# Side-chain changes in a minibinder against ribosomal protein uS17

A phenylalanine on a strand, flanked by arginines and lysines and close to a proline-containing loop, is the most distinctive residue of this site on small ribosomal subunit protein uS17 from Ruegeria pomeroyi. The binder was a helical protein of 87 residues. All structures and effects on binding described here came from computation, and none was measured.

Target sequence: MPKRILQGTVTSDANAQTVTVLVERRFTHPVLKKTIRKSKKYRAHDEKNAFKVGDTVRIIECAPKSKTKRWEVLEA

Starting design: SPALAEFMMQLAEALKENGAYEAANRLIRFIRERGGEASVEEYRNALEEVAEVIAEEAEGDEEAYEDFMELVELGLEILEEYAREHQ

Computed backbone of the complex, before any changes:
């Protein structure tokens, strides 16, 4: 399986070289006609501390070997 | 039902955006062939087939498997709600 790339919004930059990224998906409920929102938070490595809360960022899966994070930011 | 087909297409696009390309394509094909005419049971069977594709596609990647299956589970939940409203 190729490495996945996701896009989301940074919700935390409190730890050095780490961001928390919220990835949200939206659906239209077929009965209620309301927006369904599903989301998940991912921890990603930000080597250069380049991203701050509120930024939109893409993240890519890291190598499957032992690492403290399984995702890393892609540069803008 | 056009509304159900629209939802299922959104689900397929979410699978594709998550990297479940084979699973998404299987669901898209079903929707194009049967979409507005398919029963709840036909959609349930289609999602069960998509789950089988996900098991192969995400083999060895537990996080991807869980992410893809969350989408399938949402689809099944919505089908149950739809069936209750259209019994």
């Amino acid at each position: 399986m190729p490495k996945r790339i996701l896009q989301g919004t940074v919700t935390s930059d409190a730890n050095a070289q780490t961001v928390t990224v919220l990835v949200e998906r939206r659906f239209t409920h077929p009965v209620l006609k309301k927006t369904i929102r599903k989301s998940k938070k991912y921890r990603a490595h930000d080597e250069k501390n380049a991203f701050k809360v509120g930024d939109t960022v893409r993240i890519i899966e890291c190598a499957p070997k032992s690492k403290t994070k399984r995702w890393e930011v892609l540069e803008a | 039902s056009p509304a159900l087909a629209e939802f299922m297409m959104q689900l397929a696009e979410a699978l594709k955006e998550n990297g479940a390309y084979e699973a998404a394509n299987r669901l898209i094909r079903f929707i194009r062939e049967r979409g507005g005419e398919a029963s709840v049971e036909e959609y349930r069977n289609a999602l069960e087939e998509v789950a089988e594709v996900i098991a192969e596609e995400a083999e060895g990647d537990e996080e991807a498997y869980e992410d893809f299956m969350e989408l399938v589970e949402l689809g099944l939940e919505i089908l149950e709600e739809y069936a209750r409203e259209h019994q």

Binder helices 1 and 4 formed most of the starting interface. They lay against the target's phenylalanine, F27, and its loop residues P30 and V31, while acidic side chains on helix 4 met the target's R4 and K40. Each variant was made from the best design so far and compared with it. Changes always refer to binder residues.

## A64->M

A64, on helix 4, rested against the target's M1 and R4. With methionine there, the variant ranked far lower. M64 reached the same residues, but binder E63 lost its salt bridge to target K40, and binder F68 left target M1. The longer side chain probably displaced its neighbors in a spot with little spare room.

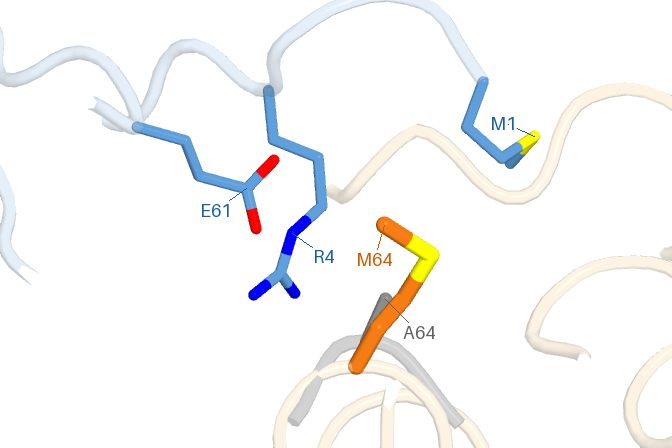
A64->M beside target M1, R4 and E61, with the old side chain in gray, the new one in orange and target residues in blue. In every panel, a dashed line is a polar contact in that particular model; the text goes by what most predictions agree on, which may be fewer bonds.

## A14->F + R26->Q

A14, on helix 1, touched target R25 and F27, whereas binder R26, on helix 2, had no lasting target contact. The calculation strongly disfavored the pair. F14 kept only R25, Q26 remained off the interface, and binder N18 lost its hydrogen bond to target R4. Crowding by the ring is plausible, although neither change was tested alone.

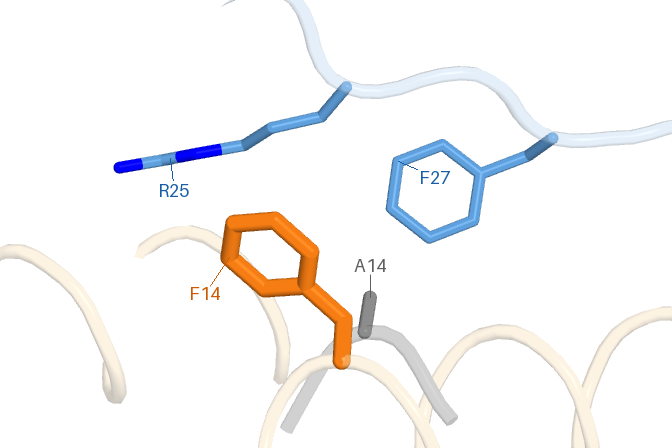
A14->F with target R25 and F27.

## A3->D + E17->V

On helix 1, A3 touched target P30, and E17 only grazed target I5 and L6. The ranking hardly moved. D3 kept P30 and added a salt bridge to target K33, while V17 stayed marginal. An exposed ion pair may gain little over contact with water.

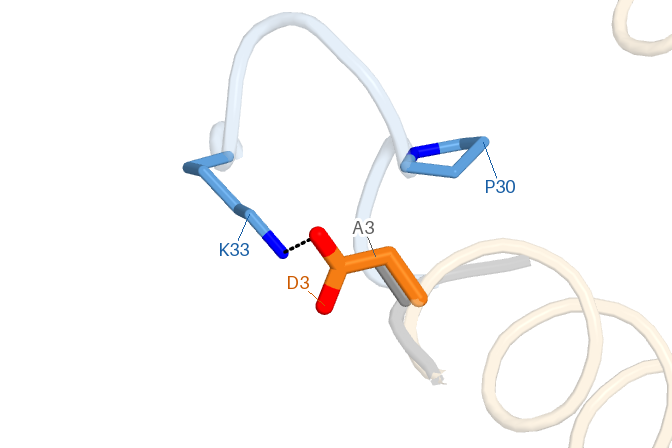
A3->D with target P30 and K33.

## F7->Y + E63->W

F7, on helix 1, lay against target F27 and P30. E63, on helix 4, paired with target K40, touched target W71 and sat near the like charge of target E61. This variant ranked far lower and could not be placed reliably on the target. Either a hydroxyl in a nonpolar contact or a bulky ring replacing a salt bridge could have been responsible.

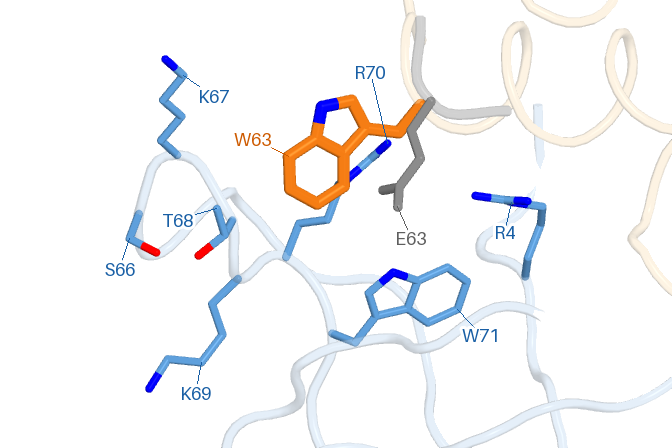
E63->W near target R4, K67, R70 and W71.

## D67->H + E85->V

Both positions lie on helix 4. D67 formed salt bridges with target R4 and K40 and a hydrogen bond with target Y42, while E85 touched target V31. The combination was strongly disfavored, and its binding geometry was uncertain. Losing the carboxylate between basic residues is the likelier cause, but that change was not isolated.

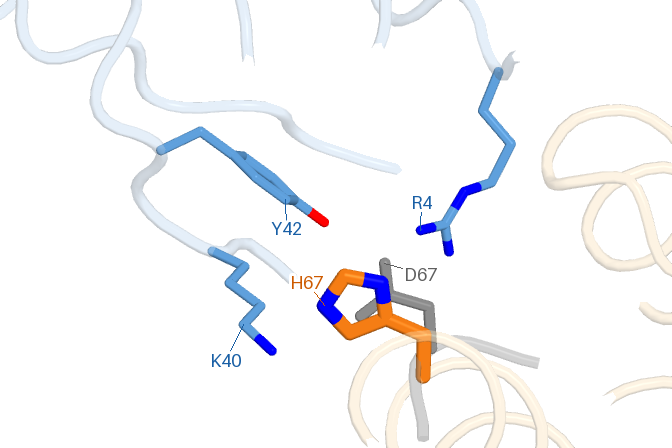
D67->H with target R4, K40 and Y42.

## A3->M + E63->V

A3 bordered target P30, and E63 held its salt bridge to target K40 beside target W71. Replacing both lowered the ranking. M3 reached P30 and K33, but V63 only brushed target R4. Binder E70 took over the pairing with K40, while binder D67 lost target Y42 and binder I78 lost target I36. The disturbed polar network may have outweighed the added contact.

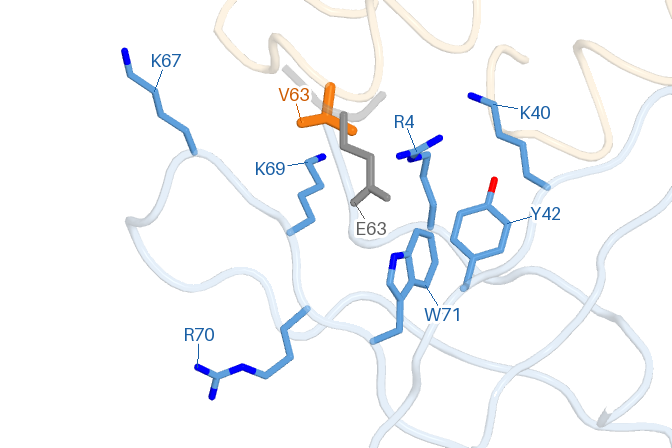
E63->V near target R4, K40, Y42 and W71.

## A3->S + F7->Q

These helix 1 residues both touched target P30, and F7 also met target F27. The variant fell far below the best design so far, with no dependable model of the complex. Both replacements were polar, which probably suited this nonpolar patch poorly.

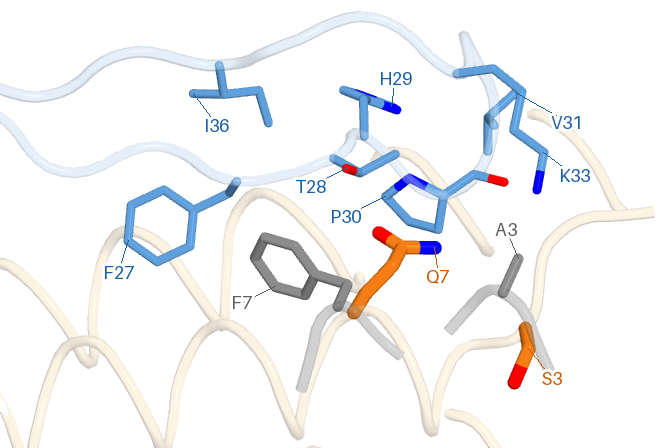
F7->Q + A3->S laid onto the earlier design's pose, with target F27, H29, P30 and V31.

## F7->L

Here the ring spanning target F27 and P30 was exchanged for an aliphatic side chain. The calculation strongly disfavored leucine and gave no trustworthy placement. Hydrophobicity alone thus seemed insufficient, perhaps because a flat ring fits better against phenylalanine and proline.

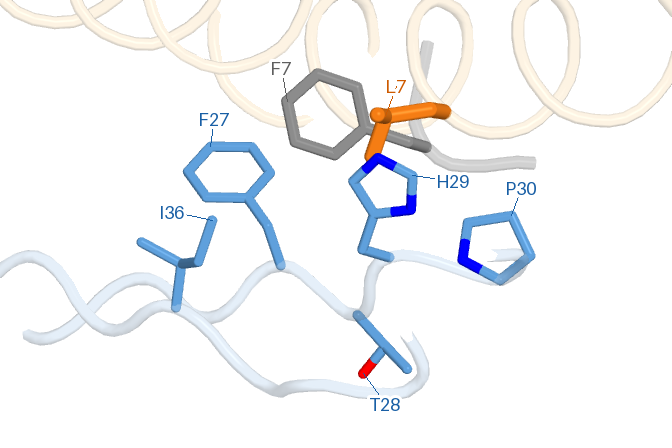
F7->L with target F27, H29, P30 and I36.

## E17->L + L71->Y

E17, on helix 1, made only glancing contact with target I5 and L6, as did L71, on helix 4, with target F27. The variant ranked higher and became the best design so far. L17 now lay against target R25, and Y71 against both R25 and F27. Tyrosine can present its ring to arginine and phenylalanine alike, so it may have filled a loose part of the interface, although the gain belonged to the pair.

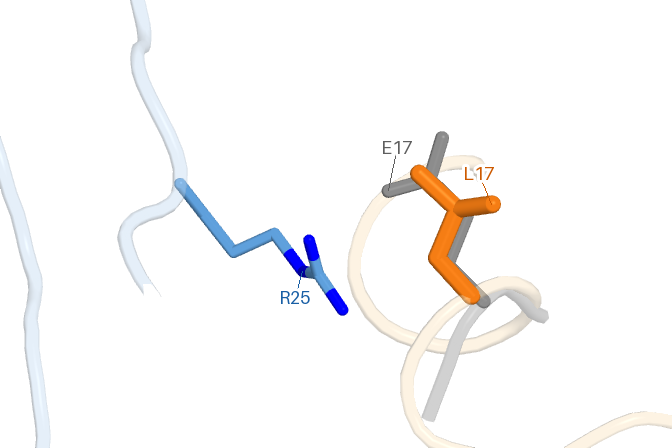
E17->L with target R25.

## L11->R

L11, on helix 1, made a nonpolar contact with target F27. Arginine ranked far lower, and the binder's position became uncertain. Burying a positive charge against an already basic target was probably costly.

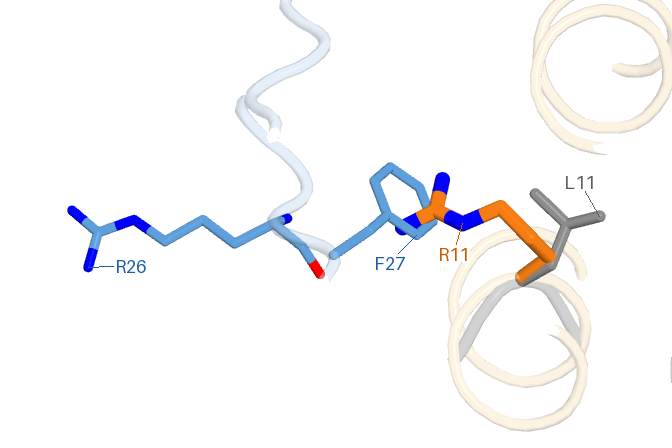
L11->R laid onto the earlier design's pose, with target R26 and F27.

## I31->V + L74->F

I31, on helix 2, had no persistent target contact, while L74, on helix 4, touched target F27, I36 and K38. The calculation showed no clear preference. V31 of the binder stayed off the interface, and F74 kept the same partners. Binder D61 gained contact with target M1, but binder E63 lost target K40, and binder I78 lost target H29 and I36. The ring seemed to be accommodated without net benefit.

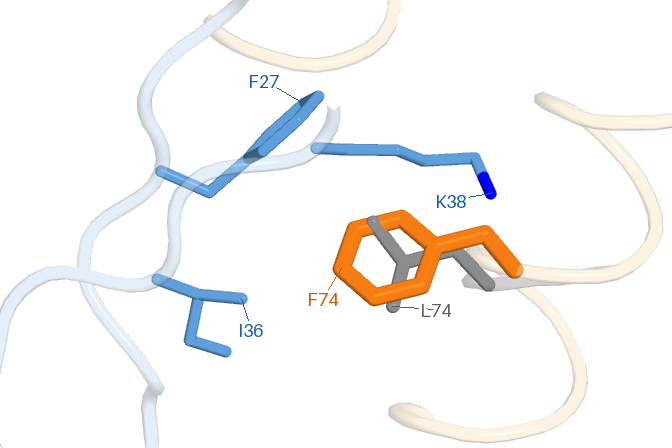
L74->F with target F27, I36 and K38.

## D61->R

Binder D61, in the loop before helix 4, sat close to the like charge of target E61. Reversing the charge was favored, and this variant became the best design so far. R61 formed a salt bridge with E61, lay against target M1 and hydrogen-bonded to the backbone of M1 and P2. Binder E63 also gained a hydrogen bond to target W71, and binder E70 a salt bridge to target K38. Turning repulsion into attraction probably explains much of the gain.

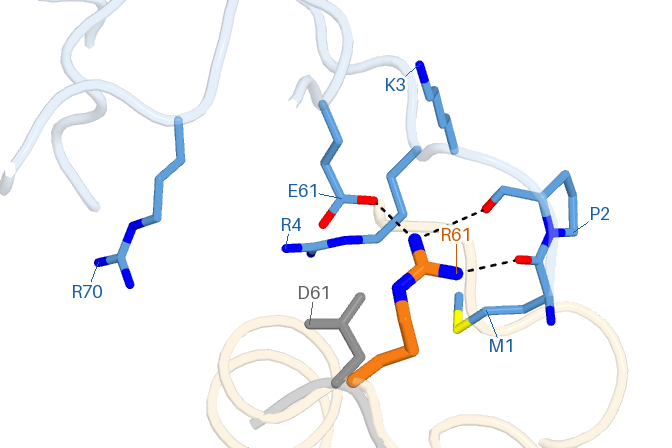
D61->R with target M1, P2, R4 and E61.

## F7->Q

Glutamine was now introduced alone where F7 covered target F27 and P30. The ranking dropped sharply. Q7 touched target H29 instead, binder A3 and L4 both lost P30, and binder Q10 lost a hydrogen bond to target T28. The ring apparently held the start of helix 1 against the target loop.

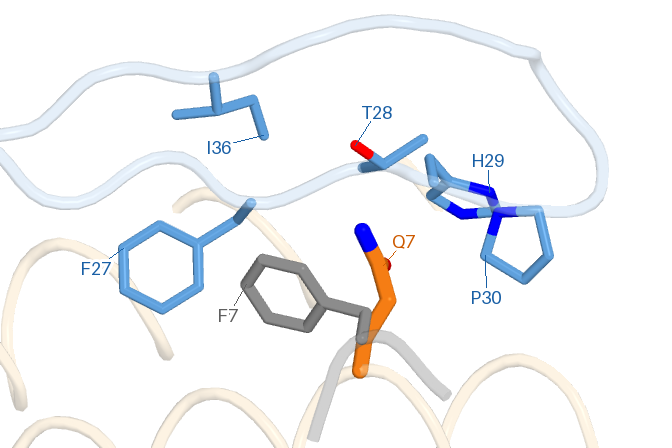
F7->Q with target F27, T28, H29 and P30.

## L11->R

The leucine against target F27 was again replaced by arginine, this time in the design carrying L17, R61 and Y71. It was strongly disfavored, and no reliable arrangement emerged. The contacts gained since the earlier test evidently did not offset a charge at this nonpolar position.

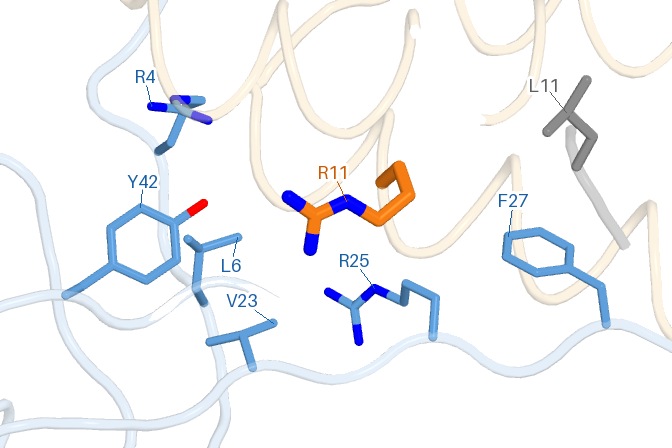
L11->R laid onto the earlier design's pose, with target R4, R25, F27 and Y42.

## Y82->F

Y82, late in helix 4, rested on target P30 and V31. Removing its hydroxyl left the ranking essentially unchanged. F82 kept both contacts, although binder L4 lost P30 and binder E70 lost its salt bridge to target K38. The ring seemed to be enough here.

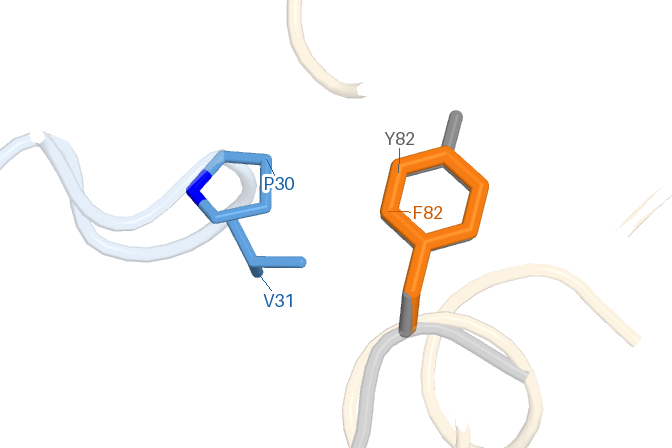
Y82->F with target P30 and V31.

## L17->E + E85->A

L17 touched target R25, and E85 touched target V31. This variant ranked about level with the best design so far. The restored E17 formed a salt bridge with R25, and A85 still reached V31. Both positions appeared tolerant, which suggests, without proving, that Y71 supplied much of the earlier paired gain.

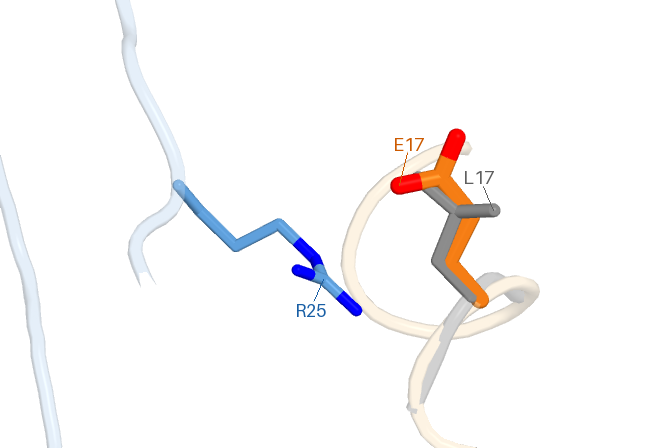
L17->E with target R25.

## G19->W

G19, in the loop after helix 1, scarcely reached target M1. Tryptophan was neither favored nor disfavored. W19 contacted target P2, R4 and I5 and hydrogen-bonded to the I5 backbone, and binder E63 settled against target W71. Binder R61, however, came near the like charge of R4, which may have cancelled the benefit.

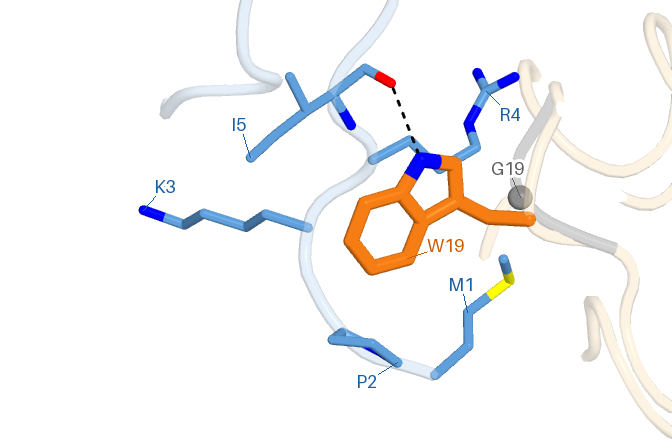
G19->W with target M1, P2, R4 and I5.

## L11->M + Y71->W

Binder L11 and Y71 both touched target F27, and Y71 also met target R25. The calculation disfavored the pair. M11 kept F27, and the new tryptophan kept both partners and added target K38, but binder Q10 lost a hydrogen bond to target T28. The altered shapes may have shifted helix 1, though their effects could not be separated.

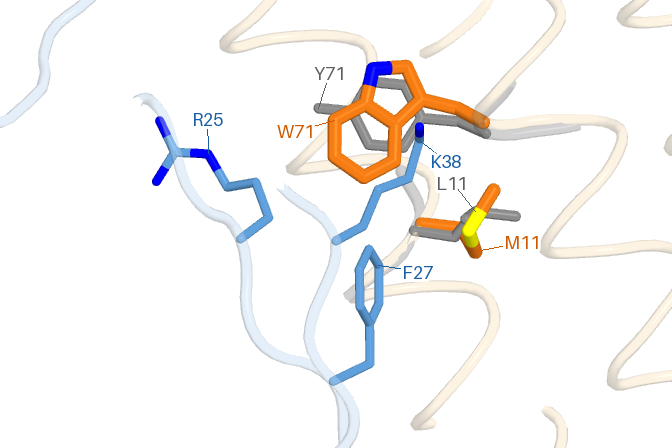
Y71->W + L11->M with target R25, F27 and K38.

## F7->Q + N18->D

On helix 1, F7 contacted target F27 and P30, and N18 hydrogen-bonded to target R4. The variant ranked far lower. D18 made a backbone hydrogen bond to R4 and a salt bridge to target R25. Binder E6, D67 and E81 gained contacts with target P30, R4 and K34, respectively. Q7, however, again moved to target H29, with the same losses at P30 and T28 as when tested alone, so it could account for the drop.

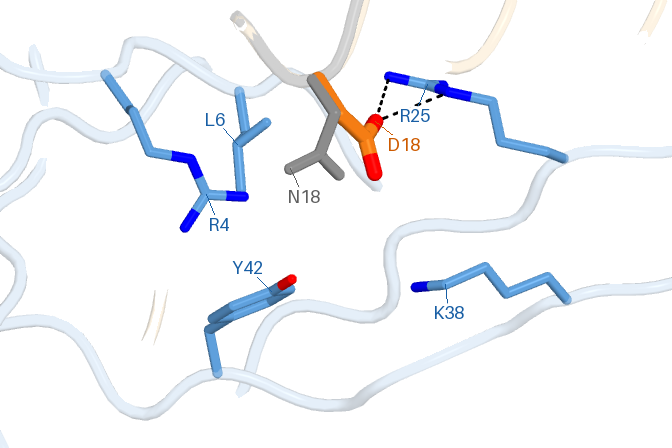
N18->D with target R4, R25, K38 and Y42.

## The final design and what the target wants

The best design overall carried E17->L + D61->R + L71->Y. It ranked far higher than the start, and its interface was predicted with confidence.

Final design: SPALAEFMMQLAEALKLNGAYEAANRLIRFIRERGGEASVEEYRNALEEVAEVIAEEAEGREEAYEDFMEYVELGLEILEEYAREHQ

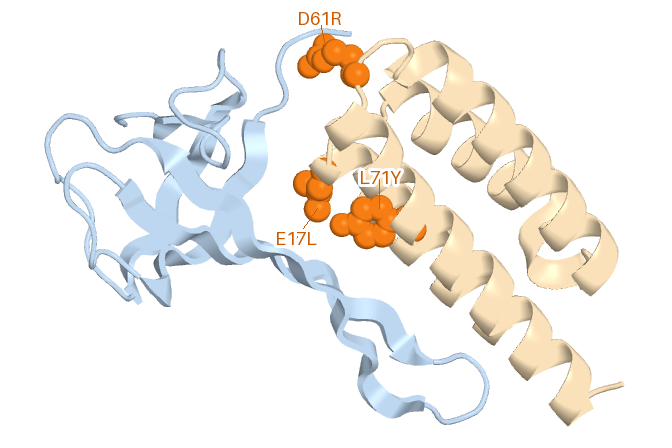
The final complex, with the target in pale blue, the binder in pale orange and the side chains that differ from the start as orange spheres.

The predictions favored a closely fitted nonpolar surface around target F27 and P30. At binder position 7 this meant phenylalanine, since neither leucine nor glutamine could replace it. Leucine suited position 11, where arginine should be avoided. Tyrosine at 71, against target R25 and F27, was favored together with leucine at 17. Either tyrosine or phenylalanine served at 82, beside target P30 and V31.

Around this core, the predictions favored charges matched to their immediate neighbors. Arginine at binder position 61 complemented target E61. The acids at 63 and 67, facing the basic patch of target R4 and K40, appeared worth keeping, although they were only replaced alongside other changes. Alanine was preferred over methionine at 64 and, less certainly, over phenylalanine at 14, so bulk is best avoided at both. Positions 3, 17, 19 and 85 tolerated some variation, but added contacts at the rim did not in themselves improve predicted binding.